# Nanobody Edits Against Competence Protein ComFB

The target is the bacterial competence protein ComFB.

Target sequence: MEIHNYMEEAVKEVLDGILSQREDVCKCDVCRSDMMAWALNRLPSKYVATQKGRVYTKLDEINIQFKTDIIKEVVRAVEYVKDKPRH

Starting nanobody, the first reference: QVQLVESGGGLVQAGGSLRLSCAASGNISRISVMGWYRQTPGSQRELVATIFFFLGGYAGNTNYVDSVKGRFTISGDNAKNTVYLQMSSLKPEDTAVYYCNLEQIGKGPGPDDEYWGQGTQVTVSS

Folding the sequences together gives this model.
Amino acid sequence: MEIHNYMEEAVKEVLDGILSQREDVCKCDVCRSDMMAWALNRLPSKYVATQKGRVYTKLDEINIQFKTDIIKEVVRAVEYVKDKPRH
Amino acid sequence: QVQLVESGGGLVQAGGSLRLSCAASGNISRISVMGWYRQTPGSQRELVATIFFFLGGYAGNTNYVDSVKGRFTISGDNAKNTVYLQMSSLKPEDTAVYYCNLEQIGKGPGPDDEYWGQGTQVTVSS
């Protein structure tokens, strides 16, 4: 039984989806990490207990409002980092 | 500053289809999320579907409430600032007033701007 923050997986999935469709933003490891960190710091944690190698919650299985809120914060993160890249 | 105009509601038999439209006008200068909510008398509005409009001329990242997945499709036309809800395989429980919603997503601190349409009635008879 392990504890992890589901929000990290959710943000990663959303960010990957958005970046695959955007040509106007830098996708390097530094910018991507900054986007992840920015979004995660503005979203509530969702710690879950899982058996090793099992996933009990997927992004598609959470309610529409919660998923929409995650997407909003990731979109803000992308716009913020786009305007202020560290490289 | 933004106005939303819904259309396409009406009466339809169970199993039928309708296409709702929501046209946005005014100052839309930021990335936006548009969506459809529905409400029956005595209940709170329920979020049905959302779509994100990105600067750069595309729309994506659609989401649906479980009860409409596979039956409803949300889509958008960025050039017209218009979102559509194609409703298929309609059921009597889909009967509601459908409201269009738009939020302009801010780049910095502060609340997003949120706008609502006046609603369009969808009635599904058995």

Every structure and every verdict on binding below comes from computation; nothing here was measured in an assay. Residues are numbered sequentially along each chain.

## Phe52 to Leu, Tyr58 to Gly

Tell me plainly whether phenylalanine 52 to leucine with tyrosine 58 to glycine, both in CDR2, helps or harms the binder's predicted binding.

Neither, really: the design is predicted to bind about as well, and the reference stays. Phe52 lies against the target's Thr68, Ile71, Lys72 and Val75; Leu52 keeps Ile71 and Val75 and adds Ile18. Tyr58 loses its packing on the target's Gln21 when it becomes glycine. Perhaps leucine's fit among nonpolar residues offsets that loss.

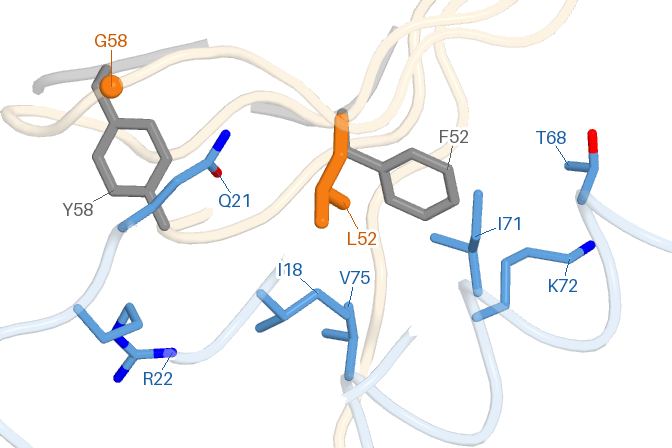
Close-up of phenylalanine 52 to leucine and tyrosine 58 to glycine, old side chains gray, new ones orange, and target residues including Ile18, Gln21, Ile71 and Val75 blue. Each close-up shows one of several predicted models, with close polar atoms joined by dashes; the description keeps to bonds found in a majority of the models.

## Phe54 to Trp, Tyr58 to Phe, Gly106 to Asp

Is predicted binding impaired by phenylalanine 54 to tryptophan and tyrosine 58 to phenylalanine in CDR2, plus glycine 106 to aspartate in CDR3?

No, it's preserved, at about the same predicted level, and the reference stays. Trp54 keeps Phe54's packing on the target's Val75 and reaches Arg22 as well. Against that, position 58 lets go of Gln21, and position 106 loses its backbone hydrogen bond to Arg76. The larger aromatic surface may compensate for these losses.

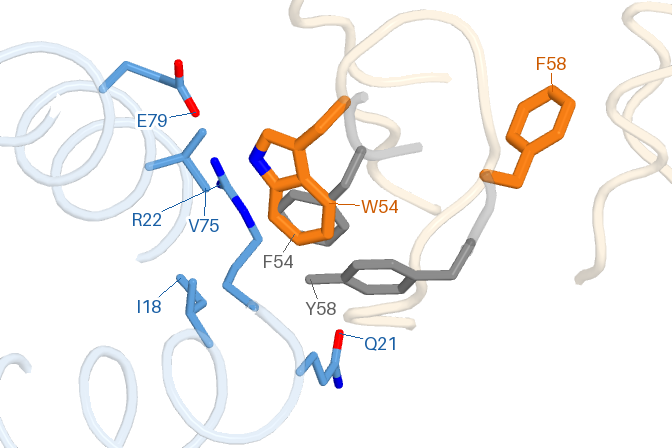
Close-up of phenylalanine 54 to tryptophan and tyrosine 58 to phenylalanine, with the target's Ile18, Gln21, Arg22, Val75 and Glu79.

## Val33 to Ile, Phe52 to Leu, Gly106 to Lys

Does changing valine 33 to isoleucine in CDR1, phenylalanine 52 to leucine in CDR2 and glycine 106 to lysine in CDR3 improve predicted binding, or is it a liability?

It improves predicted binding, and this design becomes the new reference. Val33 only grazes the target's Lys72, whereas Ile33 packs on both Thr68 and Lys72. Leu52 again settles against Ile18 and Val75, and Lys106 keeps the backbone hydrogen bond to Arg76. Isoleucine's extra bulk plausibly contributes, though the three edits can't be separated here.

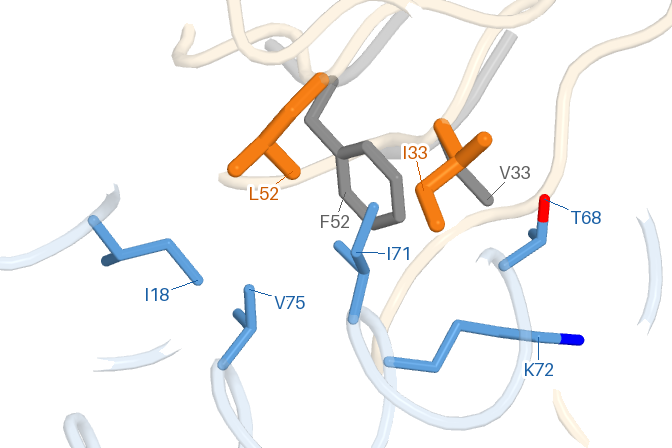
Close-up of valine 33 to isoleucine and phenylalanine 52 to leucine, with the target's Ile18, Thr68, Ile71, Lys72 and Val75.

## Lys107 to Tyr, Asp112 to Glu

Tell me plainly whether lysine 107 to tyrosine with aspartate 112 to glutamate, both in CDR3, helps or harms predicted binding.

Neither, really; the prediction barely moves, and the reference stays. Lys107 forms a salt bridge with the target's Asp83. Tyr107 replaces it with a hydrogen bond to Asp83 and packing on Arg76, Glu79 and Tyr80. Glu112 retains Asp112's salt bridge with Arg76, as its matching negative charge would allow.

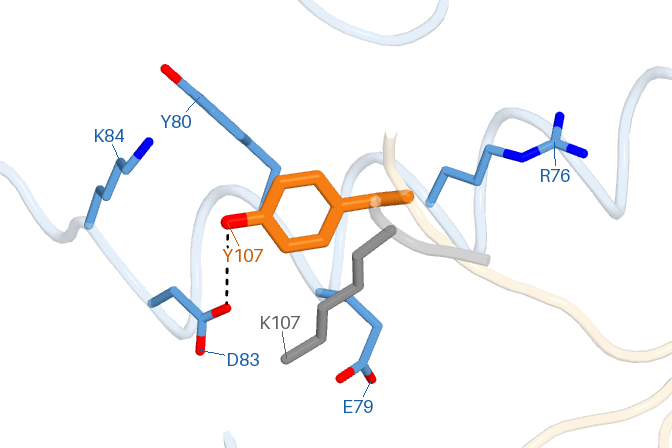
Close-up of lysine 107 to tyrosine, with the target's Arg76, Glu79, Tyr80, Asp83 and Lys84.

## Ile31 to Tyr, Leu52 to Asp, Ile105 to Leu, Asp112 to Ser

Is predicted binding impaired by isoleucine 31 to tyrosine in CDR1, leucine 52 to aspartate in CDR2, and isoleucine 105 to leucine with aspartate 112 to serine in CDR3?

Yes, severely impaired in the prediction, so the reference stays. In it, Ile31 packs on the target's Val75 and Glu79, Leu52 on Ile18 and Val75, and Ile105 on Lys72 and Arg76, while Asp112 pairs with Arg76. The edited design has no reliable modelled placement, so its new contacts can't be read. A charged aspartate facing Ile18 and Val75 is one likely problem among four edits.

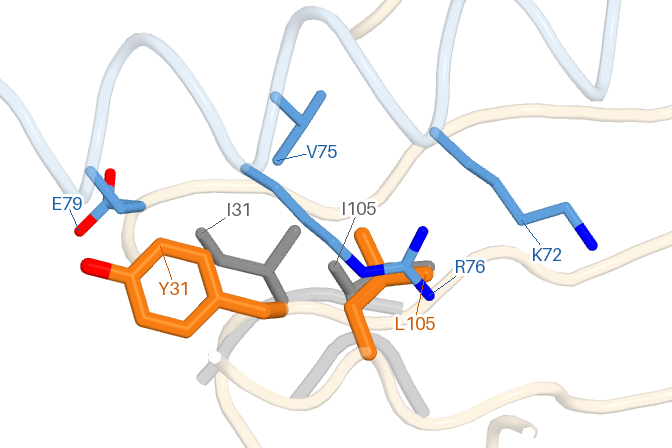
Close-up of isoleucine 31 to tyrosine and isoleucine 105 to leucine, laid onto the earlier design's pose, with the target's Lys72, Val75, Arg76 and Glu79.

## Ile33 to Thr, Tyr58 to Arg

Does isoleucine 33 to threonine in CDR1, joined by tyrosine 58 to arginine in CDR2, improve predicted binding, or is it a liability?

It's a liability: predicted binding is worse, and the reference stays. Thr33 still packs on the target's Lys72 but gives up Thr68. Arg58 finds no steady partner where Tyr58 had packed on Gln21. Threonine's smaller nonpolar surface may be part of the cost, but the two edits arrive together.

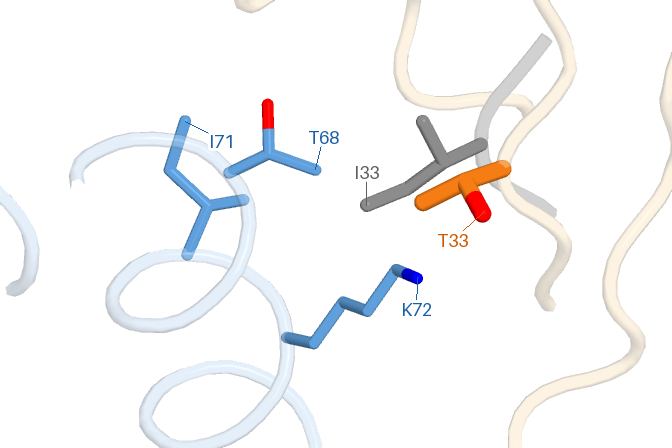
Close-up of isoleucine 33 to threonine, with the target's Thr68, Ile71 and Lys72.

## Thr50 to Ser, Tyr58 to Trp, Ile105 to Arg

Tell me plainly whether threonine 50 to serine and tyrosine 58 to tryptophan in CDR2, with isoleucine 105 to arginine in CDR3, helps or harms predicted binding.

Harms, by a large predicted margin; the reference stays. There, Thr50 just brushes the target's Thr68, Tyr58 packs on Gln21, and Ile105 packs on Lys72 and Arg76. No trustworthy pose emerges for the edited design. Arg105 would bring positive charge towards two positive residues, a plausible cause that this trio can't isolate.

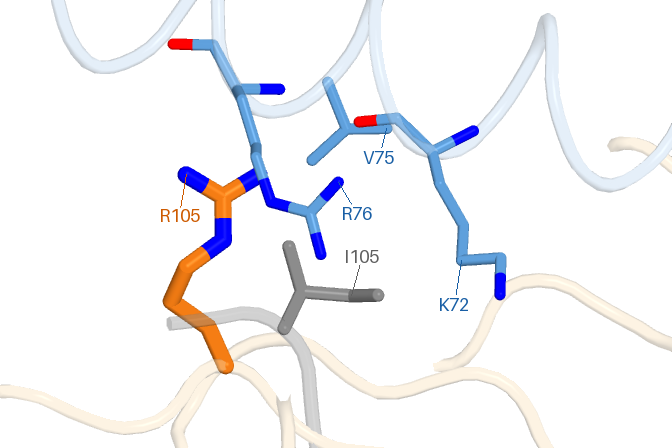
Close-up of isoleucine 105 to arginine, laid onto the earlier design's pose, with the target's Lys72, Val75 and Arg76.

## Tyr58 to Phe, Glu103 to Arg

Is predicted binding impaired by tyrosine 58 to phenylalanine in CDR2 and glutamate 103 to arginine in CDR3?

Yes, impaired in the prediction, and the reference stays. Glu103 packs on the target's Lys72 and forms a salt bridge with it; Arg103 sets like charge beside it instead. Phe58 loses Gln21. Phe54 gains packing on Ile18 and Val75 and a backbone hydrogen bond to Arg22, yet the prediction still falls. The charge reversal is a reasonable suspect.

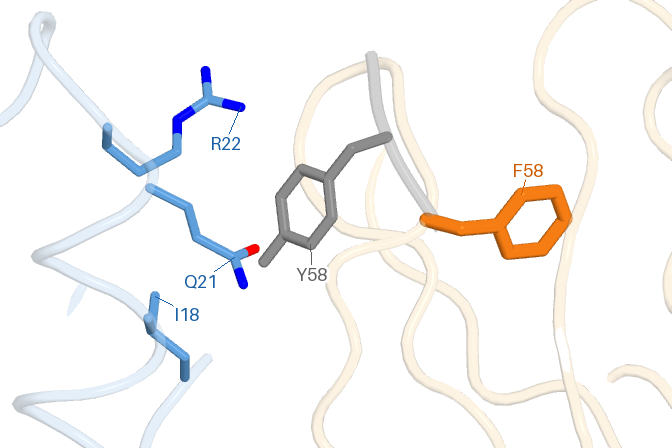
Close-up of tyrosine 58 to phenylalanine, with the target's Ile18, Gln21 and Arg22.

## Ser32 to Asn, Gly57 to His

Does serine 32 to asparagine in CDR1, with glycine 57 to histidine in CDR2, improve predicted binding, or is it a liability?

It improves predicted binding, and the pair is carried into a new reference. The contacts explain little of this. Neither Ser32 nor Asn32 touches the target steadily, and His57 makes only slight contact with Gln21, where Gly57 had none. Nearby, the binder's unedited Asn61 gains a hydrogen bond to the backbone of the target's Gly17.

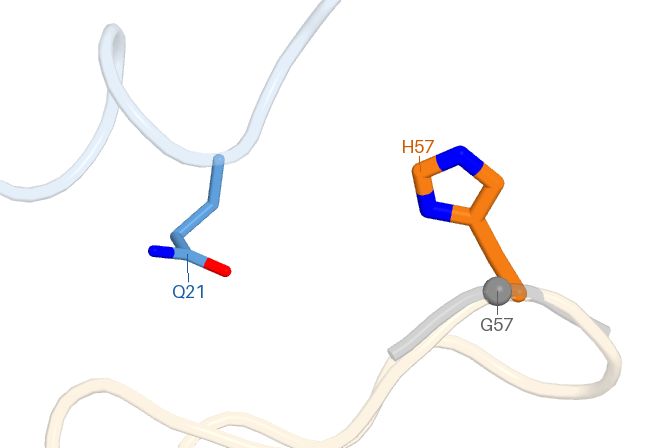
Close-up of glycine 57 to histidine, with the target's Gln21.

## Arg30 to Asp, Phe54 to Met, Gly56 to Lys, Tyr58 to Gly

Tell me plainly whether arginine 30 to aspartate in CDR1, with phenylalanine 54 to methionine, glycine 56 to lysine and tyrosine 58 to glycine in CDR2, helps or harms predicted binding.

Helps, according to the prediction, and all four edits enter the new reference. Arg30 has a salt bridge with the target's Glu79 but also sits near positive Arg22 and Lys82; Asp30 has no steady contact. Met54 packs on Gln21 and Arg22, where Phe54 had only Arg22. Lys56 touches nothing steadily, and Gly58 barely meets Gln21. Removing the like-charge crowding may help, but no single edit can be credited.

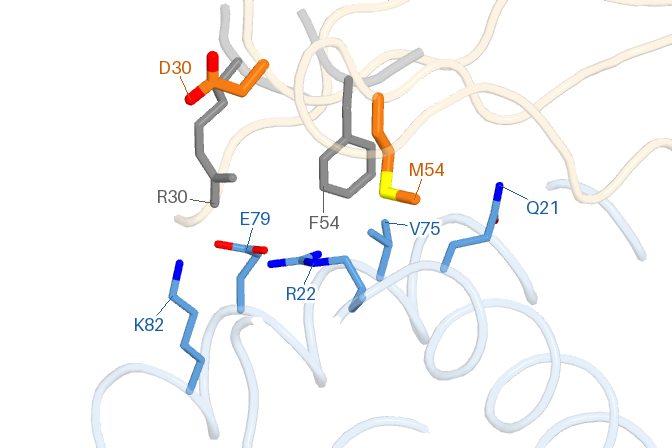
Close-up of phenylalanine 54 to methionine and arginine 30 to aspartate, with the target's Gln21, Arg22, Val75, Glu79 and Lys82.

## Thr50 to Ser, Lys107 to Arg, Asp112 to Gly

Is predicted binding impaired by threonine 50 to serine in CDR2, with lysine 107 to arginine and aspartate 112 to glycine in CDR3?

No, it's preserved at about the same predicted level, and the reference stays. Ser50 keeps the hydrogen bond to the target's Thr68 but loses Thr50's packing there. Lys107 pairs with Glu79; Arg107 pairs with both Glu79 and Asp83. Gly112 gives up the salt bridge with Arg76. Arginine's added pairing may balance that loss.

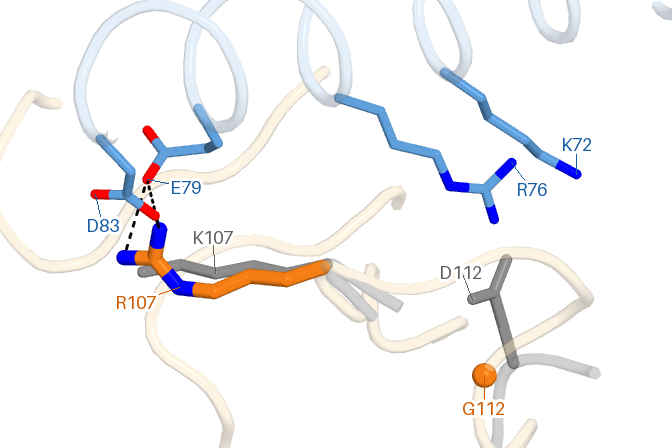
Close-up of lysine 107 to arginine and aspartate 112 to glycine, with the target's Lys72, Arg76, Glu79 and Asp83.

## Met54 to Leu, His57 to Ala, Glu103 to Gln, Ile105 to Val

Does methionine 54 to leucine and histidine 57 to alanine in CDR2, with glutamate 103 to glutamine and isoleucine 105 to valine in CDR3, improve predicted binding, or is it a liability?

It's a liability: predicted binding is worse, and the reference stays. Leu54 only grazes the target's Gln21 and Arg22, on which Met54 packs. Ala57 loses His57's hydrogen bond to Arg22 and its packing on Arg22 and Asp24. Gln103 swaps a salt bridge with Lys72 for a hydrogen bond, and Val105 keeps Arg76 but not Lys72. Smaller or uncharged side chains could plausibly weaken the site together.

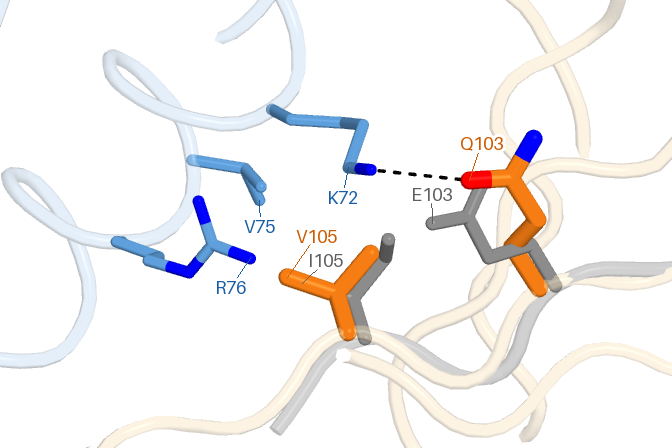
Close-up of isoleucine 105 to valine and glutamate 103 to glutamine, with the target's Lys72, Val75 and Arg76.

## Leu52 to Asn, Gly58 to Ala, Asp112 to Glu

Tell me plainly whether leucine 52 to asparagine and glycine 58 to alanine in CDR2, with aspartate 112 to glutamate in CDR3, helps or harms predicted binding.

Harms, and the predicted loss is large; the reference stays. Its Leu52 packs on the target's Ile18 and Ile71, Gly58 barely reaches Gln21, and Asp112 pairs with Arg76. The edited complex can't be modelled with confidence. Polar asparagine suits those two isoleucines poorly, which makes it a likely contributor.

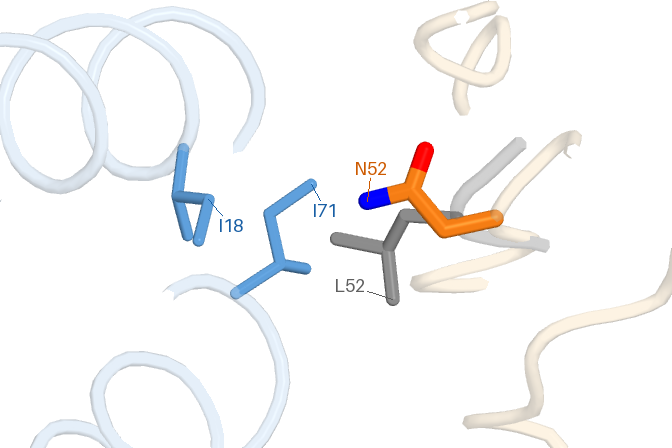
Close-up of leucine 52 to asparagine, with the target's Ile18 and Ile71.

## His57 to Gly, Gln104 to Glu, Asp112 to Asn

Is predicted binding impaired by histidine 57 to glycine in CDR2, with glutamine 104 to glutamate and aspartate 112 to asparagine in CDR3?

Yes, impaired in the prediction, and the reference stays. Gly57 loses His57's contacts with the target's Arg22 and Asp24, keeping a faint touch on Gln21. Asn112 has a hydrogen bond to Arg76 in place of a salt bridge. Position 104 makes no steady contact either way. Losing the histidine side chain may matter, but the edits are not separated.

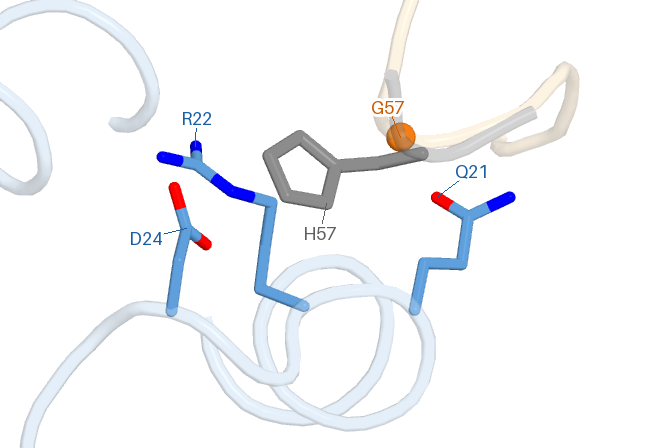
Close-up of histidine 57 to glycine, with the target's Gln21, Arg22 and Asp24.

## Ile31 to Thr, Leu52 to Ala, Asp112 to Gly

Does isoleucine 31 to threonine in CDR1, with leucine 52 to alanine in CDR2 and aspartate 112 to glycine in CDR3, improve predicted binding, or is it a liability?

It's a serious liability in the prediction, and the reference stays. Ile31 packs on the target's Val75 and Glu79, Leu52 on Ile18 and Ile71, and Asp112 pairs with Arg76. With the edits, no dependable pose remains to compare. Shrinking the nonpolar surface at both 31 and 52 is a plausible cause.

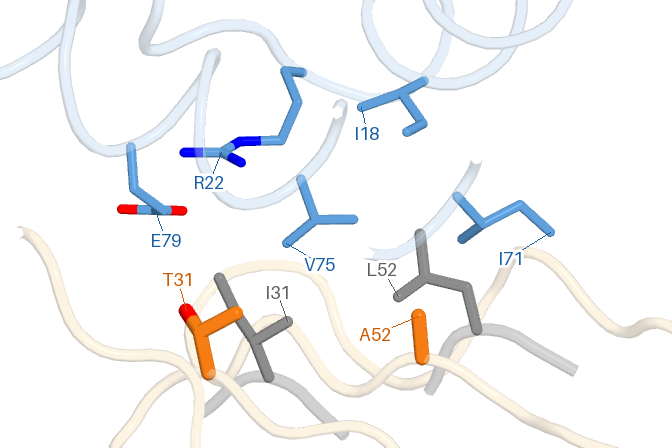
Close-up of isoleucine 31 to threonine and leucine 52 to alanine, with the target's Ile18, Arg22, Ile71, Val75 and Glu79.

## Ile33 to Thr, Met54 to Asp

Tell me plainly whether isoleucine 33 to threonine in CDR1, with methionine 54 to aspartate in CDR2, helps or harms predicted binding.

Harms: predicted binding is worse, and the reference stays. Thr33 again holds the target's Lys72 but not Thr68. Asp54 barely meets Arg22 and loses Gln21, despite a charge opposite to arginine's. Leu52 also loses Ile18. The reduced packing probably contributes, with the share of each edit unknown.

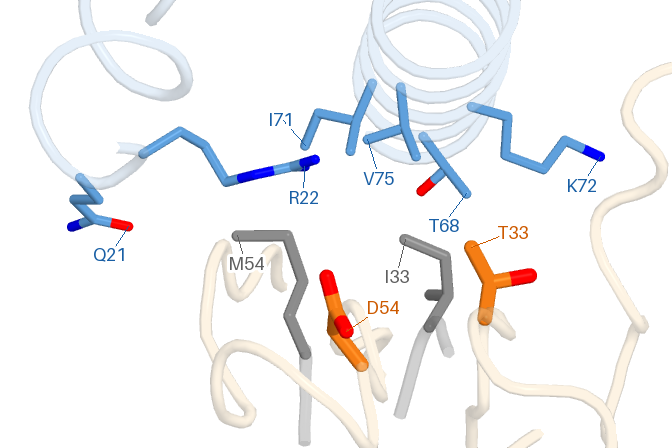
Close-up of isoleucine 33 to threonine and methionine 54 to aspartate, with target residues including Gln21, Arg22, Thr68 and Lys72.

## Ile31 to Val, Leu52 to Trp

Is predicted binding impaired by isoleucine 31 to valine in CDR1 and leucine 52 to tryptophan in CDR2?

Yes, heavily impaired in the prediction, and the reference stays. Ile31 packs on the target's Val75 and Glu79, and Leu52 on Ile18 and Ile71; the edited design yields no reliable pose. Valine is a mild change, so tryptophan's much greater bulk at 52 is the likelier difficulty, though this is not isolated.

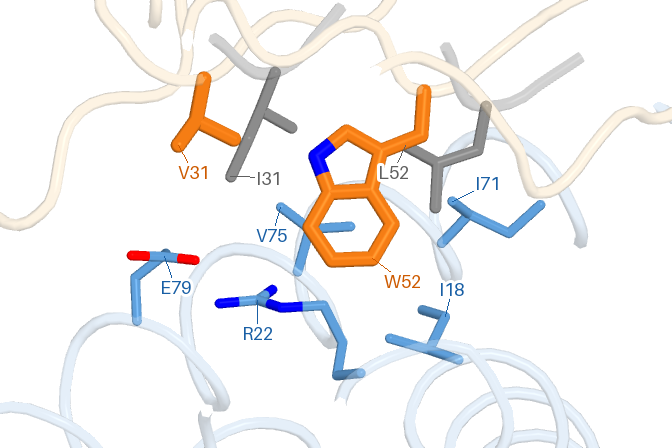
Close-up of leucine 52 to tryptophan and isoleucine 31 to valine, with the target's Ile18, Arg22, Ile71, Val75 and Glu79.

## Ile105 to Arg, Lys107 to Ser

Does isoleucine 105 to arginine, with lysine 107 to serine, both in CDR3, improve predicted binding, or is it a liability?

It's a major liability in the prediction, and the reference stays. Ile105 packs on the target's Lys72 and Arg76; Arg105 still packs on Arg76, but with like charges close together. Ser107 loses Lys107's packing and salt bridge with Glu79. Unfavorable charge at 105 and a missing salt bridge at 107 could both contribute.

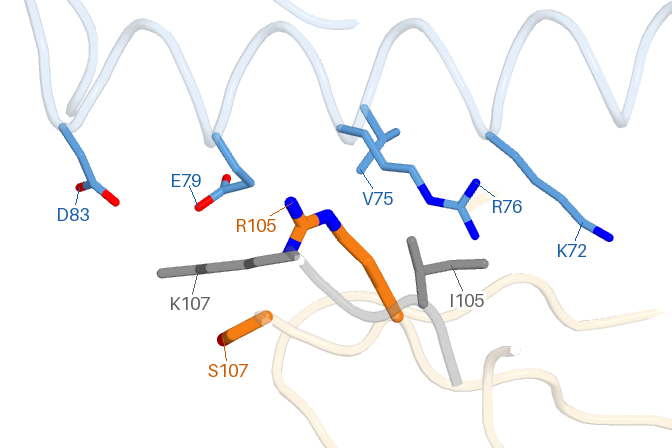
Close-up of isoleucine 105 to arginine and lysine 107 to serine, with the target's Lys72, Val75, Arg76, Glu79 and Asp83.

## What this target wants from a binder

The best design overall is the reference set by the edits at 30, 54, 56 and 58, which also carries the earlier gains at 32, 33, 52, 57 and 106. It is predicted to bind far better than the start, with moderate confidence in its modelled interface.

Final sequence: QVQLVESGGGLVQAGGSLRLSCAASGNISDINIMGWYRQTPGSQRELVATILFMLKHGAGNTNYVDSVKGRFTISGDNAKNTVYLQMSSLKPEDTAVYYCNLEQIKKGPGPDDEYWGQGTQVTVSS

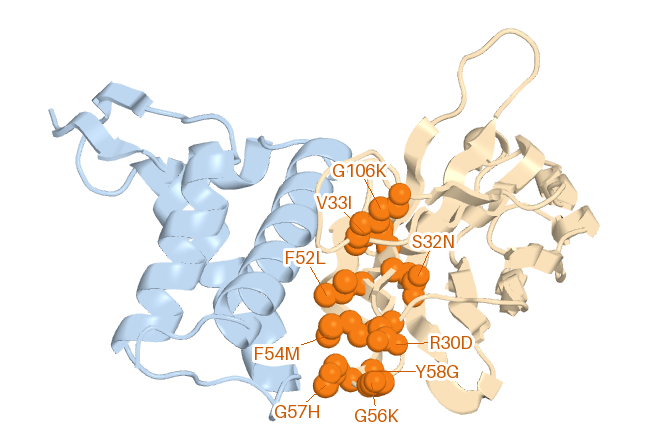
The whole final complex, target pale blue and binder pale orange, with side chains that differ from the start shown as orange spheres.

The predictions favor a nonpolar center. Leucine at 52 suits the target's Ile18 and Ile71; aspartate, asparagine, alanine and tryptophan there all appear in designs that fare far worse, always with other edits. Keep isoleucine at 31, 33 and 105 to pack along Thr68, Lys72, Val75, Arg76 and Glu79. Avoid arginine at 105, which appears in two large predicted losses.

Around that center, charge should complement the target. Glutamate at 103 suits Lys72, and both arginine and glutamine there accompany losses. At 107, lysine, arginine and tyrosine all look workable near Glu79 and Asp83. Aspartate at 112 pairs with Arg76, but glutamate and even glycine are tolerated in some combinations, so that salt bridge seems helpful rather than essential.

At the edge, methionine at 54 and histidine at 57 are favored near Gln21, Arg22 and Asp24, though their replacements were never tested alone. Position 50 accepts threonine or serine, and 58 can be glycine: its contact with Gln21 seems dispensable.